Q: What is the target, and where does the binder sit?

A: It is a Rieske domain-containing protein from an Acidobacteriota bacterium. The site is an exposed strand edge and a neighboring, largely hydrophobic surface. All structures and binding changes here are computed, not measured.

Q: These are the starting sequences.

Target: MERRLRQRVAVVADPASASGLVALSTTCTHLGCGVSWSAEQKAFLCPCHGGVYDASGAVTDGPPPRPLARLPLVVDGGRLRLDPSGLA

Binder, 74 residues: SSVYFRRVRLRKEGEVIVIIIEAYSSEEAPEAILEVLVPVTLSRDNIISIIMSFGGLSAAEAERLLREFEEEQQ

Structure prediction before any mutation:
């Protein structure tokens, strides 16, 4: 349906990436619930079926079949941009 | 439908700062909302870069927005 009016992404530190940052979808890959960040656990928690993802978006517990979608960040003209090539 | 203007604001949600970018084609309600969640521990320079880049703001505007937000948190 047409629920494209609201998107939530997280941007977290990622020392392994060129920008030092990574953007992650906050949509759980199990059934599409919104995840929340826990600083105590350094993890994203899905409230629906107990999915857990680490700071890189990798699944660490529960039913999710794959990591949170990564949205590449590039530096362009001194600004961060989400890379549109990830729209496929 | 075209985006006429954006409104950028910040909100604290627990252990993240939420950068809220609302796109309007009229003054009624936003047609799109992007919420960028950043941990409160992310560096200030990175937060400013994110506000500038996703919000379409100058460095001065992003700095002012973050400073006002920080003063509200105390």
């Amino acid at each position: 349906m047409e629920r494209r009016l609201r998107q939530r992404v997280a941007v977290v530190a990622d020392p392994a990436s060129a920008s030092g940052l990574v953007a992650l979808s906050t949509t759980c890959t199990h059934l599409g619930c919104g995840v929340s960040w826990s600083a105590e656990q350094k993890a994203f928690l899905c409230p629906c079926h107990g999915g857990v993802y680490d700071a890189s978006g990798a699944v660490t517990d529960g039913p999710p079949p794959r990591p949170l979608a990564r949205l590449p960040l590039v530096v362009d003209g001194g600004r961060l941009r989400l890379d549109p090539s990830g729209l496929a | 439908s075209s985006v006429y203007f954006r409104r950028v604001r910040l909100r604290k949600e627990g252990e993240v700062i939420v950068i809220i970018i609302e796109a309007y084609s009229s003054e009624e309600a936003p047609e799109a909302i992007l919420e960028v969640l950043v941990p409160v521990t992310l560096s200030r320079d990175n937060i400013i870069s994110i506000i500038m880049s996703f919000g379409g703001l100058s460095a001065a505007e992003a700095e002012r927005l973050l400073r006002e937000f920080e003063e509200e948190q105390q």

How do they meet?

A: The binder's third strand pairs with the target's backbone from Leu5 to Val11, while its first helix covers the target's Leu21, Leu80 and Leu82. Each variant is compared with the reference, the best design so far.

Q: True or false: relative to the starting reference, N46Q would favor binding.

A: False; it is predicted to disfavor binding. The binder's Asn46, in the first helix, rests against the target's Leu21, whereas the longer glutamine only grazes it. Contacts with the target's Val9 and Arg79 also disappear, suggesting a poorer fit.

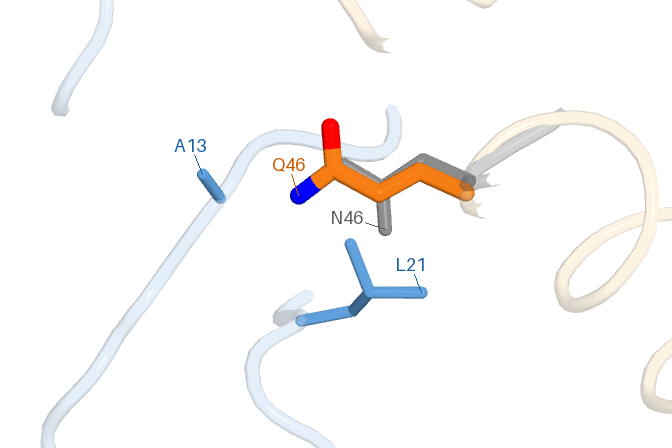
N46Q near the target's Ala13 and Leu21, with the old binder overlaid on the new pose; old side chains are gray, new ones orange and target residues blue. Throughout, dashed lines are the polar contacts of just the one model drawn; some don't hold up in repeat predictions, and the text doesn't count them.

Q: How would I50V+F54I change engagement with the target?

A: It weakens predicted engagement. Val50 still reaches the target's Val11, but Ile54 loses the phenylalanine's contacts with the target's Leu73 and Leu82, and hydrogen bonds to its Arg79 vanish. Shrinking both helix side chains probably leaves this hydrophobic surface underfilled.

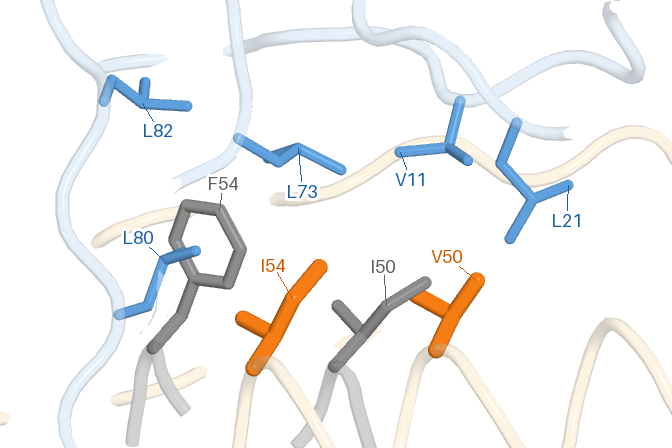
I50V+F54I with the target's Val11, Leu21, Leu73, Leu80 and Leu82.

Q: After E31R+L37F, does binding go down?

A: No, it stays about level in the prediction. Both positions lie on the pairing strand. Residue 31 hardly meets the target either way, and Phe37 keeps leucine's backbone bonds and its packing against the target's Arg8 and Ala10. The binder's Glu13 loses its salt bridge, while its Phe54 gains a contact.

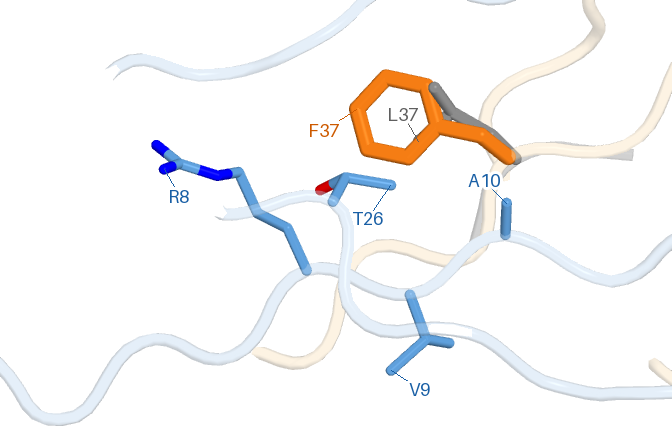
L37F beside the target's Arg8, Val9, Ala10 and Thr26.

Q: Can E13W+E35L out-bind the reference?

A: No, it is predicted to fall far short, with no reliable placement on the target. In the reference, both glutamates form salt bridges with the target's Arg8, and Glu35 also with Arg6. Hydrophobic replacements plausibly suit this charged patch poorly, though their separate effects are unknown.

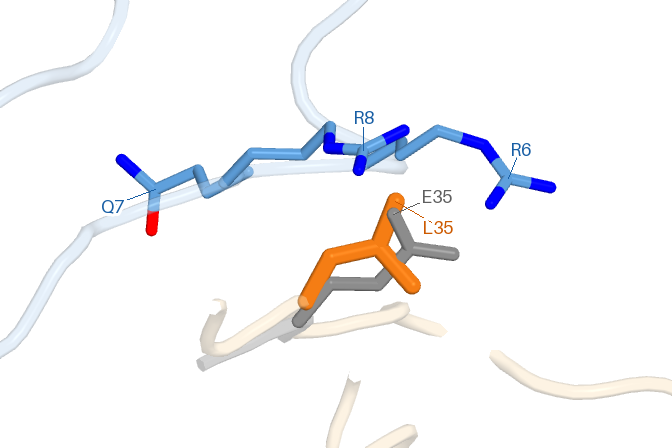
E35L laid onto the earlier pose, near the target's Arg6, Gln7 and Arg8.

Q: True or false: M52E+F54M would favor binding.

A: False; the prediction is weaker binding. Glu52 trades a backbone hydrogen bond for a salt bridge with the target's Arg79, which also loses its bond to the binder's Leu57. Met54 touches the target's Leu82 but misses Leu73. The new charge pair apparently cannot offset these losses.

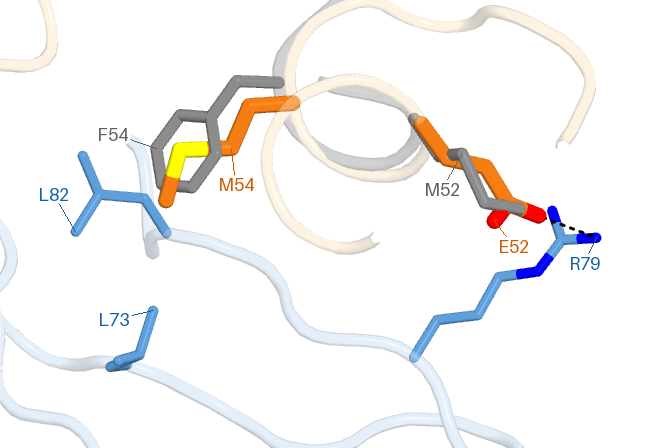
M52E+F54M with the target's Leu73, Arg79 and Leu82.

Q: How would E31S change engagement?

A: It strengthens predicted engagement and becomes the reference. Serine, like glutamate, only brushes the target's Leu5, so local contacts do not explain the gain. Farther away, the binder's Phe54 picks up the target's Leu80 and Arg81, perhaps through a small shift in seating.

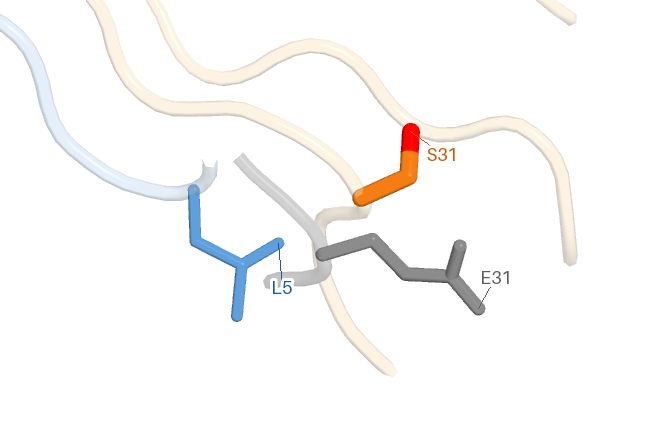
E31S beside the target's Leu5.

Q: After I33T, does binding go down?

A: Yes, it is expected to drop. Threonine preserves the strand's backbone bonds to the target's Leu5 and Gln7, but loses isoleucine's packing against Arg6, probably because it is smaller and more polar. The binder's Phe54 also gives up its new contacts.

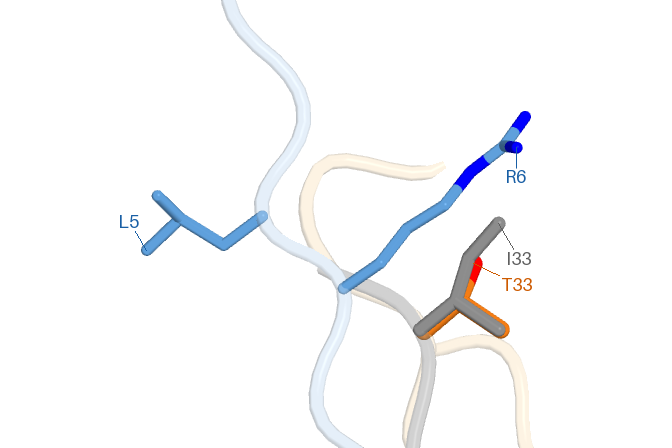
I33T with the target's Leu5 and Arg6.

Q: Can T41E+S49Y out-bind the reference?

A: Yes, it is predicted to, and both substitutions carry forward. Thr41, in a loop, has no lasting contact, while Glu41 lies against the target's Trp37 and hydrogen-bonds to it. On the helix, tyrosine's ring covers the target's Leu80, which serine scarcely reaches. Either gain could matter, and the binder's Phe54 losing the target's Leu73 is tolerated.

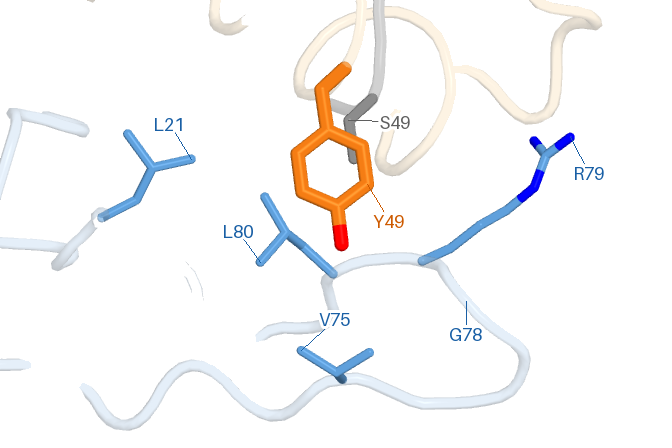
S49Y among the target's Leu21, Val75, Gly78, Arg79 and Leu80.

Q: True or false: R11Q+E35Q would favor binding.

A: False; predicted binding is essentially unaffected. Gln11 removes a positive charge near the target's Arg8. Gln35 gives up the salt bridges but hydrogen-bonds to that arginine and keeps the strand pairing. Relieved repulsion may balance lost attraction, or a polar partner may suffice.

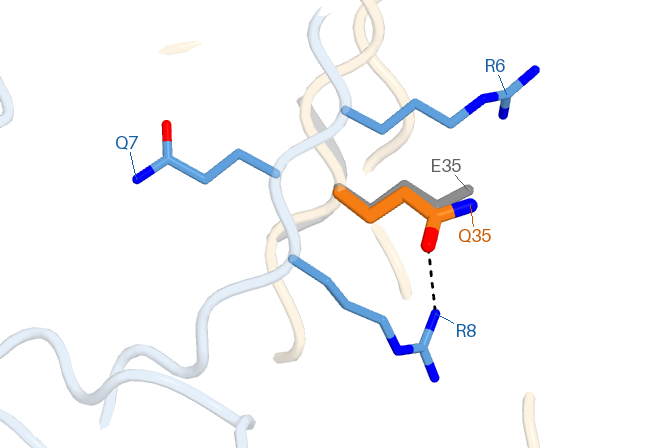
E35Q with the target's Arg6, Gln7 and Arg8.

Q: How would P39M+S53E change engagement?

A: It greatly weakens predicted engagement, leaving no dependable pose. In the reference, Pro39 ends the pairing strand against the target's Val12 and Trp37, and Ser53 hydrogen-bonds to the backbone of the target's Leu80. Longer side chains might crowd either spot.

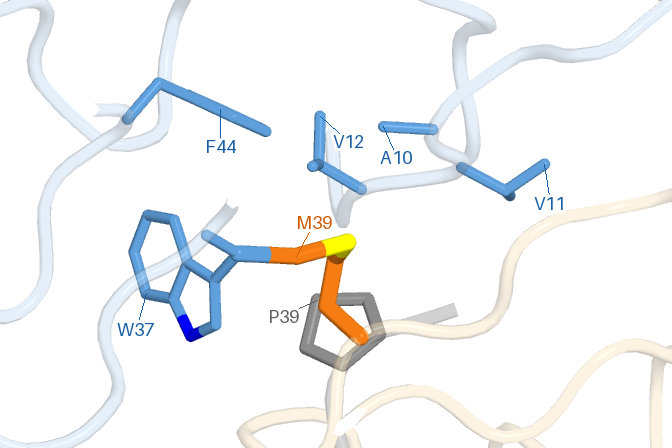
P39M near the target's Ala10, Val11, Val12, Trp37 and Phe44.

Q: After E15D+V36I, does binding go down?

A: No, the prediction goes up, making this the reference. Asp15 keeps the loop's contacts with the target's Ser38 and Ala39, including a hydrogen bond, and adds Trp37. Ile36 meets the target's Val9 and Val11 as valine does, with an extra carbon. Either may fit more snugly.

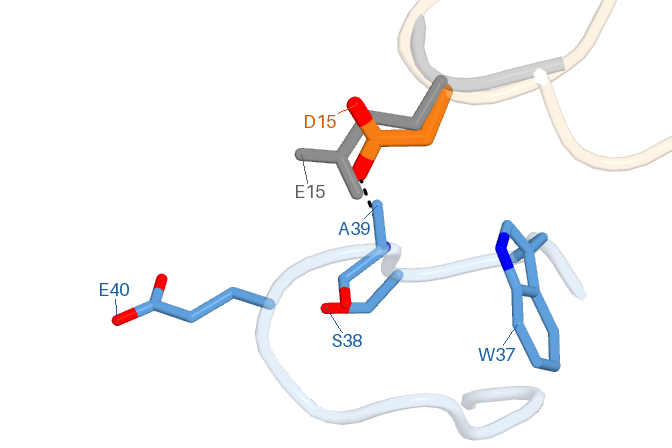
E15D beside the target's Trp37, Ser38, Ala39 and Glu40.

Q: Can A32P+F54W out-bind the reference?

A: No, it falls far short in the prediction. Trp54 adds the target's Leu73 to the phenylalanine's contacts, and residue 32 still just skims the target's Leu5. However, the binder's Ile33 loses its backbone bond to that leucine, and its Leu42 leaves the target's Leu21. Proline may distort the strand, or tryptophan's bulk may displace the helix.

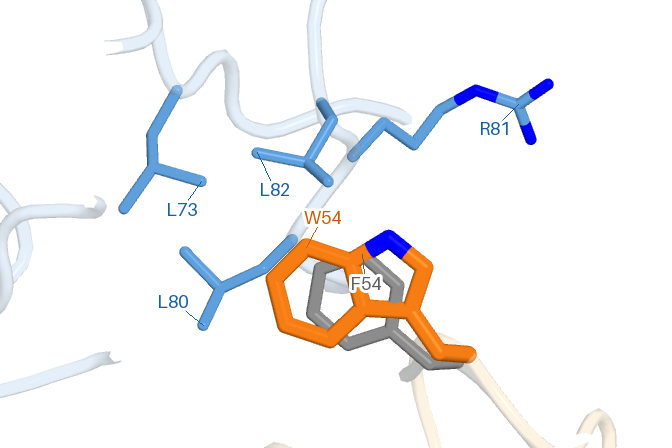
F54W with the target's Leu73, Leu80, Arg81 and Leu82.

Q: True or false: P30L+P39G would favor binding.

A: False; it is predicted to disfavor binding strongly, and no convincing pose emerges. The reference's Pro30, in a loop, makes little contact, whereas Pro39 sits against the target's Val12 and Trp37. Glycine offers no side chain there, and losing both prolines may loosen the strand's ends.

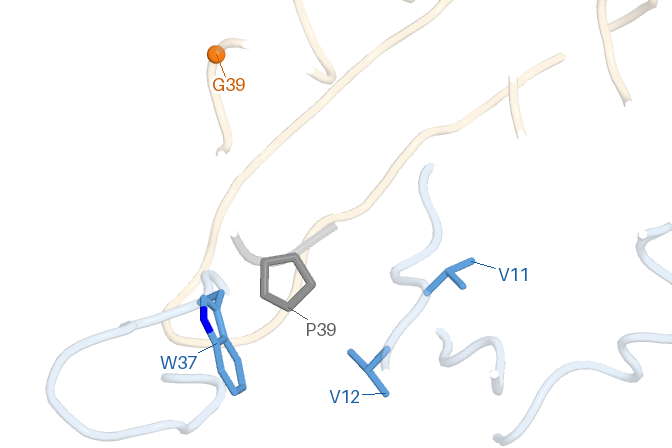
P39G laid onto the earlier pose, near the target's Val11, Val12 and Trp37.

Q: How would I33T+E72A change engagement?

A: It leaves predicted engagement about unchanged. Thr33 again keeps the backbone bonds and loses the target's Arg6. Residue 72, on the second helix, has no stable contact in either form. The contacts do not show whether Ala72 or the updated reference offsets threonine's earlier cost.

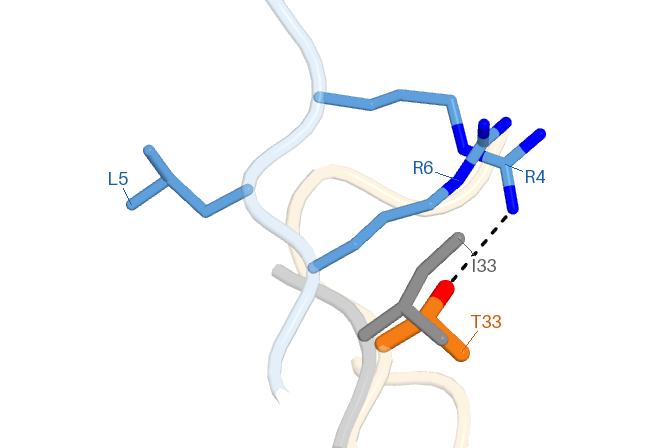
I33T with the target's Arg4, Leu5 and Arg6.

Q: After A32V+N46G, does binding go down?

A: Yes, computed binding declines. Val32, like alanine, hardly reaches the target's Leu5. Gly46 loses asparagine's contact with the target's Leu21 and may destabilize the helix. Together with N46Q, this suggests that asparagine's size suits the spot, although Val32 could contribute.

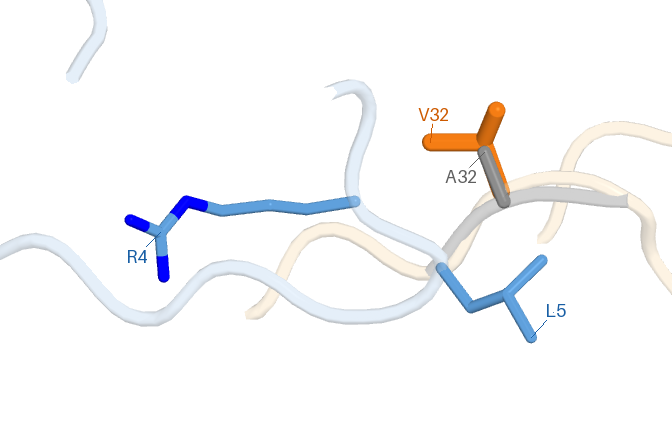
A32V near the target's Arg4 and Leu5.

Q: Can A29R+I33T out-bind the reference?

A: No, it roughly ties in the prediction. Unlike alanine, Arg29 reaches from its loop to the target's Arg4, gaining packing but bringing like charges together. Thr33 once more loses the target's Arg6, and the binder's Leu42 slips off the target's Leu21. Threonine's cost appears to depend on context.

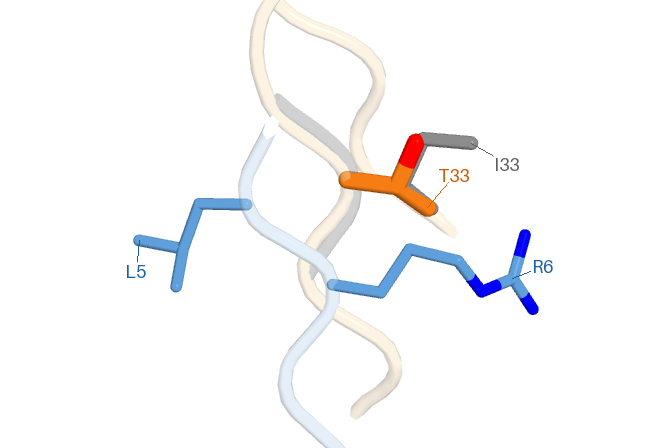
I33T beside the target's Leu5 and Arg6.

Q: Which design is best overall?

A: The one carrying E15D+E31S+V36I+T41E+S49Y. It is predicted to bind far better than the start, with a confidently modelled interface.

Final binder: SSVYFRRVRLRKEGDVIVIIIEAYSSEEAPSAILEILVPVELSRDNIIYIIMSFGGLSAAEAERLLREFEEEQQ

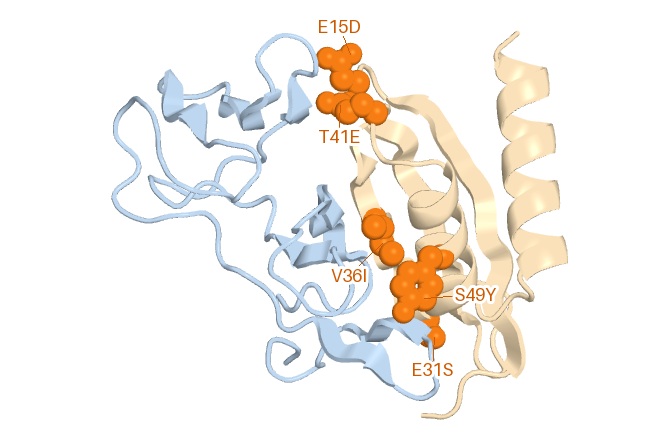
The final complex, with the target pale blue, the binder pale orange and side chains differing from the start as orange spheres.

Q: What does this target want from a binder?

A: The predictions favor a strand paired through the backbone at binder positions 33, 35 and 37. They favor a branched hydrophobic residue at 36, either leucine or phenylalanine at 37, and proline at 39. Facing the target's Arg6 and Arg8, position 35 suits glutamate or, alongside Gln11, glutamine. The binder's Asp15 and Glu41 flank the target's Trp37, and serine is favored over glutamate at 31.

On the helix, the preferred set is Asn46 and Ile50 against the target's Leu21 and Val11, then Tyr49, Ser53 and Phe54 around its Leu80.

The predictions argue against hydrophobic replacement of both binder glutamates at 13 and 35, and against glutamine at 46. Variants with proline at 32, glycine at 46, glutamate at 53, or replacements for Pro39 or Phe54 also fare worse, though those substitutions appear only in pairs, so individual blame remains uncertain.